Mutating a minibinder against sorting nexin-3

The target is sorting nexin-3 from Schizosaccharomyces pombe.

Target sequence: MDKLSRPEIRQQTTQQMYDVPENILEIDVINPQTHGIGRNMFTTYEIVCRTNMPYFRLHNSSVRRRYSEFEKFHDMLERESGRVSIPPLPGKIFTQRFRDDVIEERRQGLENFLRLVAGHPLIQTHSRVLSSFLQSPEFKPTP

Starting binder sequence: SELERRLRRLFERFKRQHPGKWQVGDPKKEMDEILNGNYSDEERAELIEELMDNMEEYMEENQ

The two are predicted to dock like this:
């Protein structure tokens, strides 16, 4: 009376009964890099996105963005989202911008910002710029 | 000092031109830390000059 083959059948049946894939949205902001010399120095951050959700063009992607591009993206989200409150970016820093601790604090803030925004159901469904900012090799904000 | 007075004057101009930005993610926290922090006089002067230069650059770019 020891029927252990049922786990395989039960596993197939359970998967069929719950045949809605789990939503996956994983966003990491990593690998800061500083570019340029003197007054032209700036830092970029790598945005790694892994998702199965239909609002995003690619299931896996990696792009690089600088802080000023996040500022433009934030502005565009606010224009698109009359009823949704867009969380703030980490604050702009005026001194010691290339210290490791300053860059790391900004990285964490940008990561938190993206996770909140990309995971927001109303932004996912209505934003015209979210997928492009997260996944397109070049970010080209509309006028 | 004279450098501190220059910084405070620049900060007041910044505040008038960007009233929303000096409250969140603005240079007030940095100015207060530089002026009140545990820095040598040379270190403080260097930080004040950096802050002033970057505030002026920001103001020019966002006119």
């Amino acid at each position: 009376m020891d029927k252990l083959s049922r786990p395989e059948i039960r596993q197939q049946t359970t998967q069929q009964m719950y045949d809605v894939p789990e939503n996956i949205l994983e966003i990491d902001v990593i690998n800061p890099q500083t570019h340029g010399i003197g007054r032209n120095m700036f830092t970029t951050y790598e945005i790694v996105c892994r998702t199965n959700m239909p609002y995003f063009r690619l299931h896996n992607s990696s792009v690089r963005r600088r802080y000023s591009e996040f500022e433009k993206f934030h502005d565009m989200l606010e224009r698109e989202s009359g009823r949704v409150s867009i969380p703030p970016l980490p604050g702009k820093i005026f001194t010691q911008r290339f210290r490791d601790d300053v860059i790391e604090e900004r990285r964490q803030g940008l990561e938190n910002f993206l996770r909140l925004v990309a995971g927001h159901p109303l932004i996912q469904t209505h934003s015209r710029v979210l997928s492009s900012f997260l996944q397109s090799p070049e970010f080209k904000p509309t006028p | 000092s004279e450098l501190e007075r220059r910084l405070r004057r620049l900060f007041e101009r910044f505040k008038r031109q960007h009233p929303g930005k000096w409250q969140v993610g603005d240079p007030k926290k940095e100015m207060d830390e530089i002026l009140n922090g545990n820095y040598s006089d040379e270190e403080r002067a260097e930080l004040i000059e950096e802050l002033m230069d970057n505030m002026e650059e920001y103001m020019e770019e966002n006119q």

Every structure and binding effect described here is computed, and nothing has been measured.

Q: What does Y58D, in the binder's third helix, do?

A: Predicted binding is slightly stronger, and the variant becomes the working design. The starting binder cannot be placed reliably on the target, so there are no earlier contacts to compare. Asp58 rests against the target's Lys92 and Phe94 and forms a salt bridge with Lys92. Repulsion from the target's nearby Glu71 may limit the benefit.

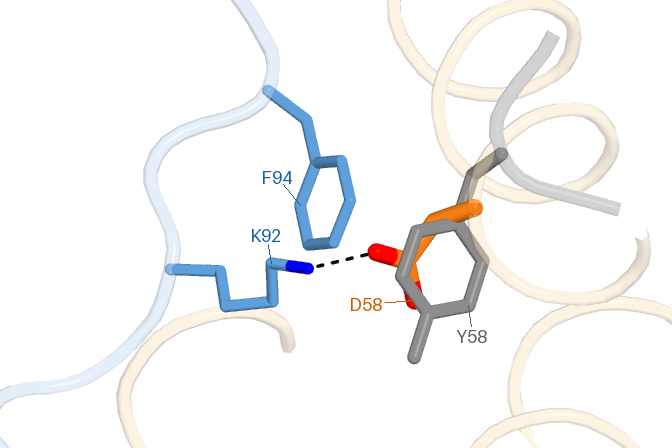
Y58D beside Lys92 and Phe94, with the old side chain gray, the new one orange and the target's residues blue. Each close-up shows one of several predicted models, with close polar atoms joined by dashes; the description keeps to bonds found in a majority of the models.

Q: How does E33G, in the second helix, fare?

A: Predicted binding is about the same, so the mutation is not kept. Glu33 has no consistent contact with the target, which may explain the small effect, although the binder's placement becomes uncertain with glycine.

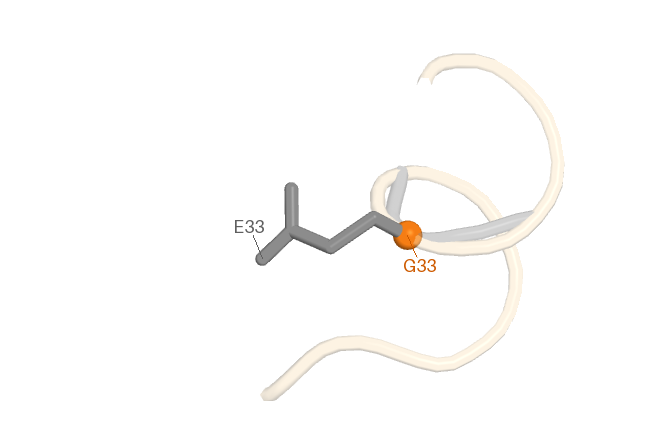
E33G, with the old binder overlaid on the new pose and no target residue near enough to draw.

Q: What happens with P27A+D53F, in the second and third helices?

A: This variant is expected to be a much stronger binder and becomes the working design. Ala27 lies against the target's Phe94, as proline did, while Phe53 meets the target's Arg39, where aspartate had no steady partner. The binder's Gln23 gains a hydrogen bond to target Glu71 and contact with Lys92, and its Asp26 gains a hydrogen bond to that lysine's backbone. Some packing against target Ile93, Phe94 and Thr95 is lost. Removing proline may let the helix settle differently, but neither mutation can be credited alone.

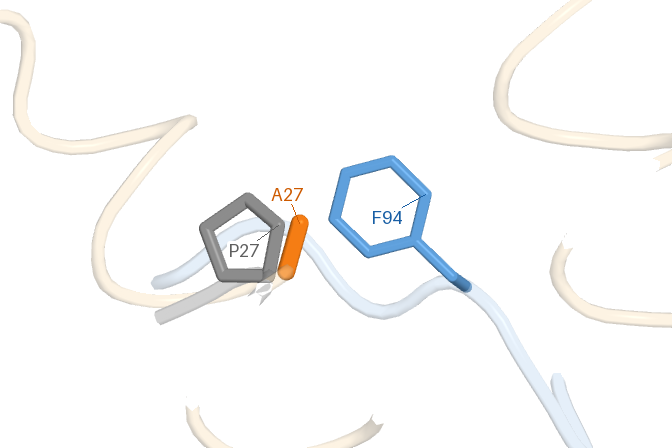
P27A beside target Phe94, with the old binder overlaid on the new pose.

Q: What is the effect of D26F+L47Y, also in the second and third helices?

A: The pair is predicted to weaken binding greatly and is dropped. In the working design, Asp26 touches target Gly91 and Lys92 and hydrogen-bonds to the lysine's backbone, while Leu47 sits against target Gln96. The variant has no dependable placement. Losing that bond or crowding either site with a ring could be responsible.

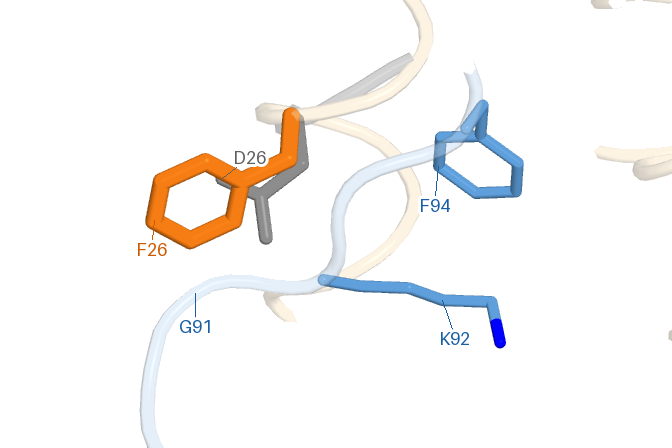
D26F with target Gly91, Lys92 and Phe94.

Q: How does W22R+Q23E+D58Y, spanning the same two helices, compare?

A: Predicted binding is weaker, and the working design stands. Trp22 lies against target Tyr67, Leu89 and Lys92, whereas arginine only grazes Pro88 and Leu89. Glu23 replaces a hydrogen bond to target Glu71 with a like charge beside it. Tyr58 still touches Lys92 but cannot form the salt bridge, and contacts with target Arg97 also disappear. Any of these changes could contribute.

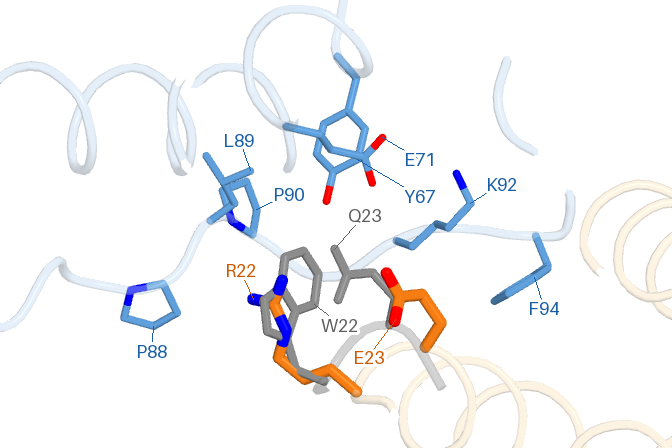
W22R+Q23E among target residues including Tyr67, Glu71, Leu89 and Lys92.

Q: What does F53E do in the third helix?

A: It leaves predicted binding essentially unchanged, so Phe53 stays. Glutamate keeps the contact with target Arg39 and adds a salt bridge to it. Meanwhile the binder's Asn54 and Glu57 lose contacts with target Arg97, and its Asp58 loses packing against Lys92. Gains and losses may cancel, and an aromatic ring seems unnecessary here.

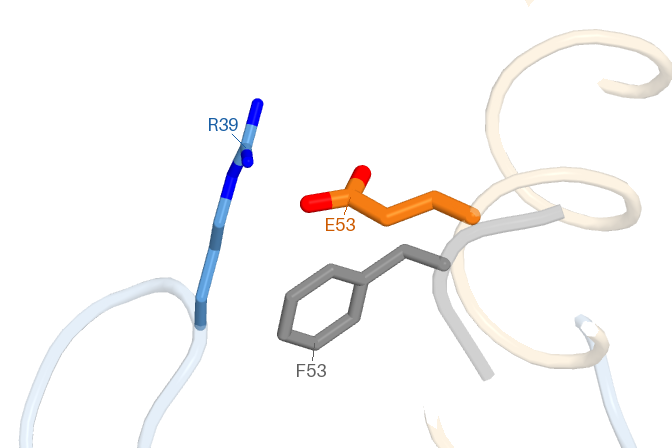
F53E beside target Arg39.

Q: What about F53E+M55I+E61D, all in the third helix?

A: This combination is expected to be a far weaker binder and is set aside. In the working design, Phe53 touches target Arg39, Met55 touches target Phe94, and Glu61 forms a salt bridge with target Arg66. The variant's position is too uncertain to assign contacts. Since F53E alone changes little, suspicion falls on the branched isoleucine, the shorter aspartate or the combination.

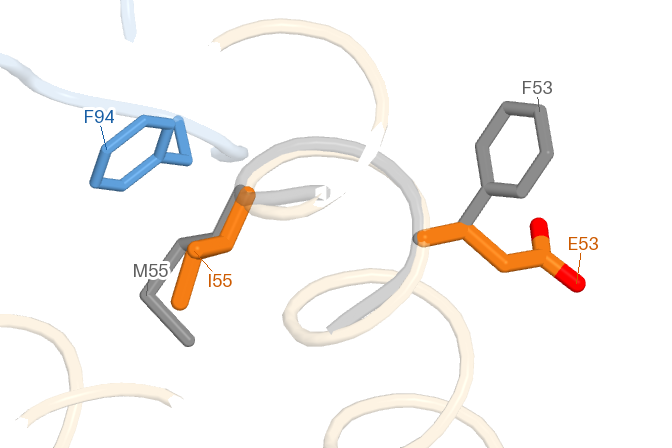
F53E+M55I with target Phe94, the old binder superimposed on the new pose.

Q: How does D26L fare in the second helix?

A: It is expected to hurt badly, and Asp26 is retained. Leucine is similar in size, but its side chain cannot hydrogen-bond to the backbone of target Lys92, and no reliable binding arrangement emerges. Together with the variant containing D26F, this suggests that the site needs a polar partner for the loop backbone.

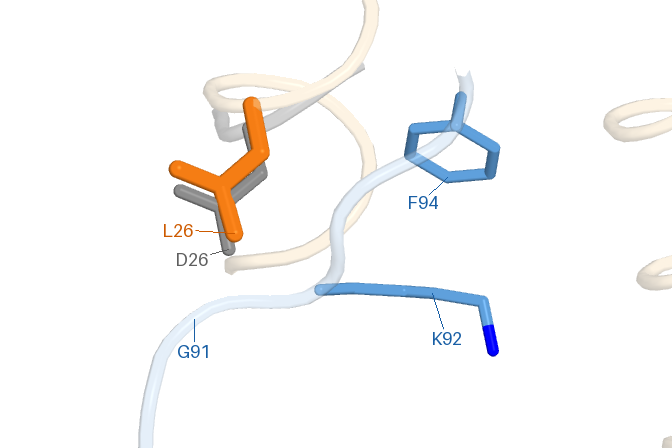
D26L with target Gly91, Lys92 and Phe94.

Q: What follows from W22F, in the same helix?

A: Predicted binding is much weaker, so the mutation is rejected. Phenylalanine keeps tryptophan's contacts with target Tyr67, Leu89 and Lys92 and adds Glu71, but the binder shifts. Its Phe14 and Lys21 gain contacts, while its Gln23 and Asp26 lose their hydrogen bonds to target Glu71 and Lys92. The shift and the lost bonds may matter more than ring size itself.

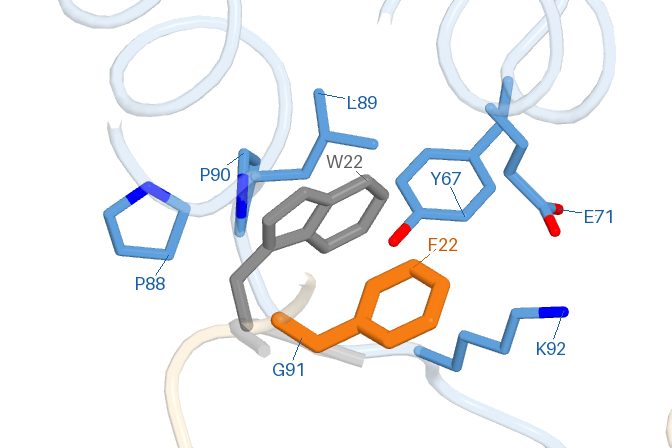
W22F near target Tyr67, Glu71, Leu89 and Lys92, with the old binder overlaid on the new pose.

Q: What does N54Y, in the third helix, do?

A: Predicted binding hardly moves, and Asn54 stays. Tyrosine still touches target Phe94 and Arg97 but gives up asparagine's hydrogen bonds to both. Two new contacts may compensate: a backbone hydrogen bond from binder Glu49 to target Arg39, and a salt bridge from binder Glu57 to target Arg66.

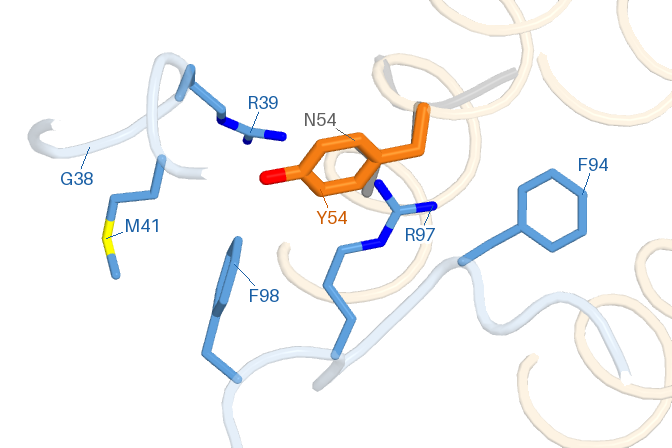
N54Y among target residues including Arg39, Phe94 and Arg97.

Q: What is the effect of E30V, in the second helix?

A: It is predicted to weaken binding sharply and is not kept. Glu30 rests on target Phe94 and hydrogen-bonds to the backbone of Phe94 and Thr95, as well as to the threonine's side chain. Short, nonpolar valine cannot supply those bonds, which probably explains why the variant finds no convincing placement.

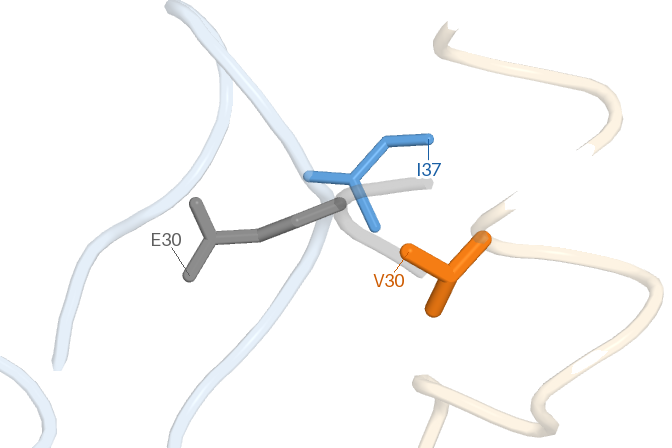
E30V with target Ile37, the old binder superimposed on the new pose.

Q: How does W22A+D58W+E61D, across the second and third helices, compare?

A: It is expected to help greatly, and all three mutations enter the working design. Ala22 gives up tryptophan's contacts, and Asp61 only brushes target Lys72, where glutamate had a salt bridge with Arg66. Contacts with target Arg97 are lost too. Trp58, however, lies against target Lys92 and hydrogen-bonds to Glu71, removing a like charge near that glutamate. This may outweigh the losses, including aspartate's salt bridge with Lys92, but no variant isolates it.

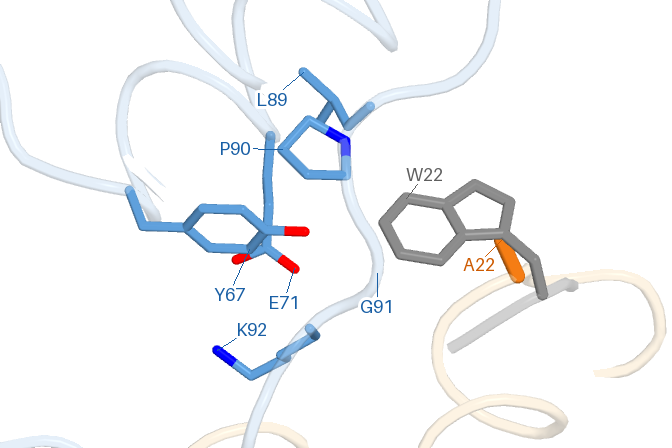
W22A near target residues including Tyr67, Glu71, Leu89 and Lys92.

Q: What happens with N54S, in the third helix?

A: No real change in binding is predicted, and the working design keeps Asn54. Serine preserves both the contact with target Phe94 and the hydrogen bond to its backbone, so a smaller polar side chain appears to do the same job.

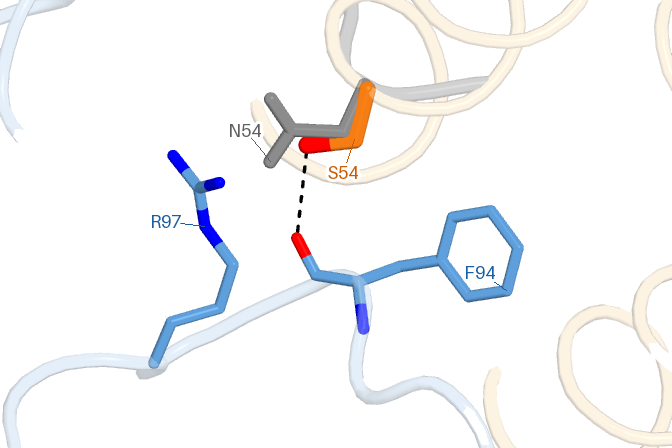
N54S beside target Phe94 and Arg97.

Q: How does F14V, in the first helix, fare?

A: The variant is expected to be a weaker binder, so Phe14 stays. Its ring reaches target Phe94, whereas valine makes no lasting contact. The binder's Gln23, Leu51 and Asn54 pick up contacts, but these apparently do not replace the aromatic packing.

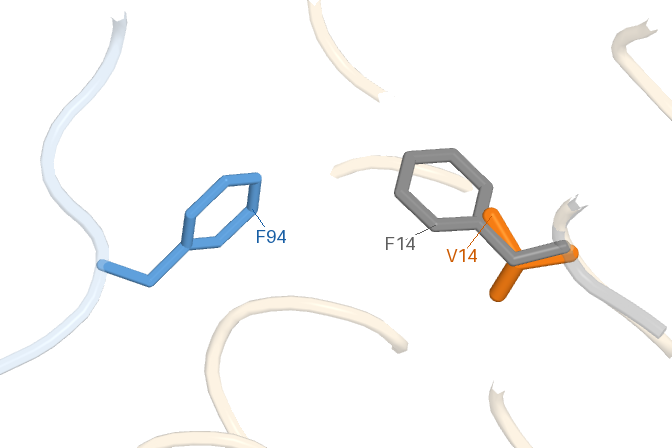
F14V with target Phe94.

Q: What does I34T+E50L, in the second and third helices, do?

A: Predicted binding is far weaker, and both mutations are discarded. In the working design, Ile34 only skims target Thr95, while Glu50 lies against it and hydrogen-bonds to the backbone of target Gln96. The variant cannot be positioned with confidence. Leucine's inability to make that bond is a plausible cause, though threonine could also unsettle the binder's helix.

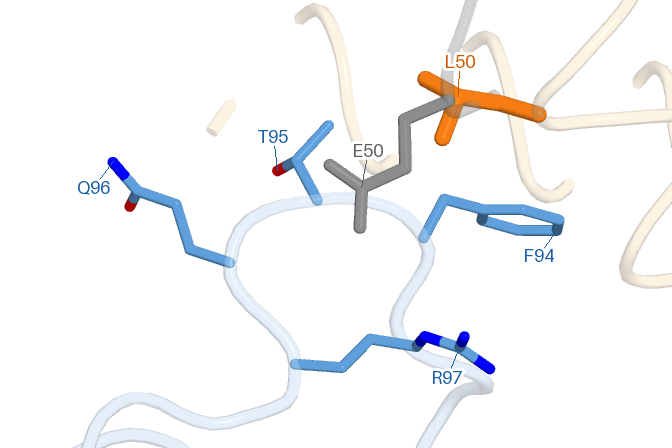
E50L with target Phe94, Thr95, Gln96 and Arg97.

The best design overall carries W22A+P27A+D53F+Y58W+E61D relative to the start. It is expected to be a far stronger binder, and its interface is modelled with confidence.

Final binder sequence: SELERRLRRLFERFKRQHPGKAQVGDAKKEMDEILNGNYSDEERAELIEELMFNMEEWMEDNQ

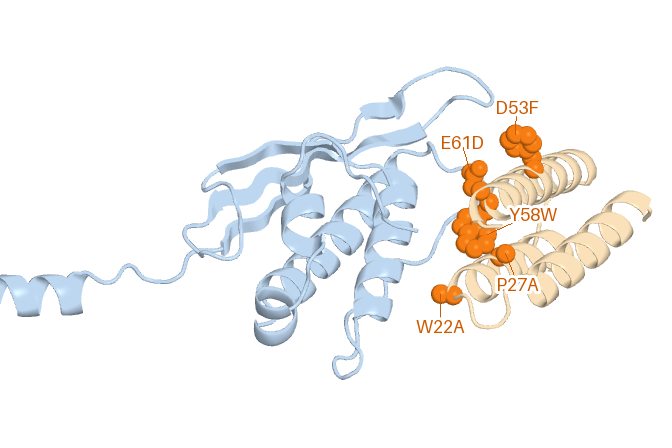
The final complex, with the target pale blue, the binder pale orange and side chains that differ from the start as orange spheres.

The predictions favor a binder that grips the target loop from Gly91 to Gln96 through both packing and hydrogen bonds. The binder's nonpolar Phe14, Ala27, Leu51 and Met55 surround target Phe94, with a large ring preferred over valine at position 14. Its acidic Asp26, Glu30 and Glu50 bond to the loop's backbone. Single mutations support the first two, while the evidence for Glu50 comes from a pair.

Around target Glu71 and Lys92, the predictions favor neutral hydrogen-bond donors that also pack, as binder Gln23 and Trp58 do, although that evidence comes from combined mutations. Binder Lys21 and Asn62 add untested polar contacts to target Asp75 and Lys72. There is more freedom at binder position 53, which accepts phenylalanine or glutamate, and at 54, which accepts asparagine, serine or tyrosine.

The predictions argue against nonpolar replacements for the backbone-binding acids, and possibly against negative charge beside target Glu71. They also discourage judging a mutation by resemblance alone: at binder position 22, phenylalanine shifts the pose and is expected to hurt, while alanine, alongside Trp58 and Asp61, belongs to the best design.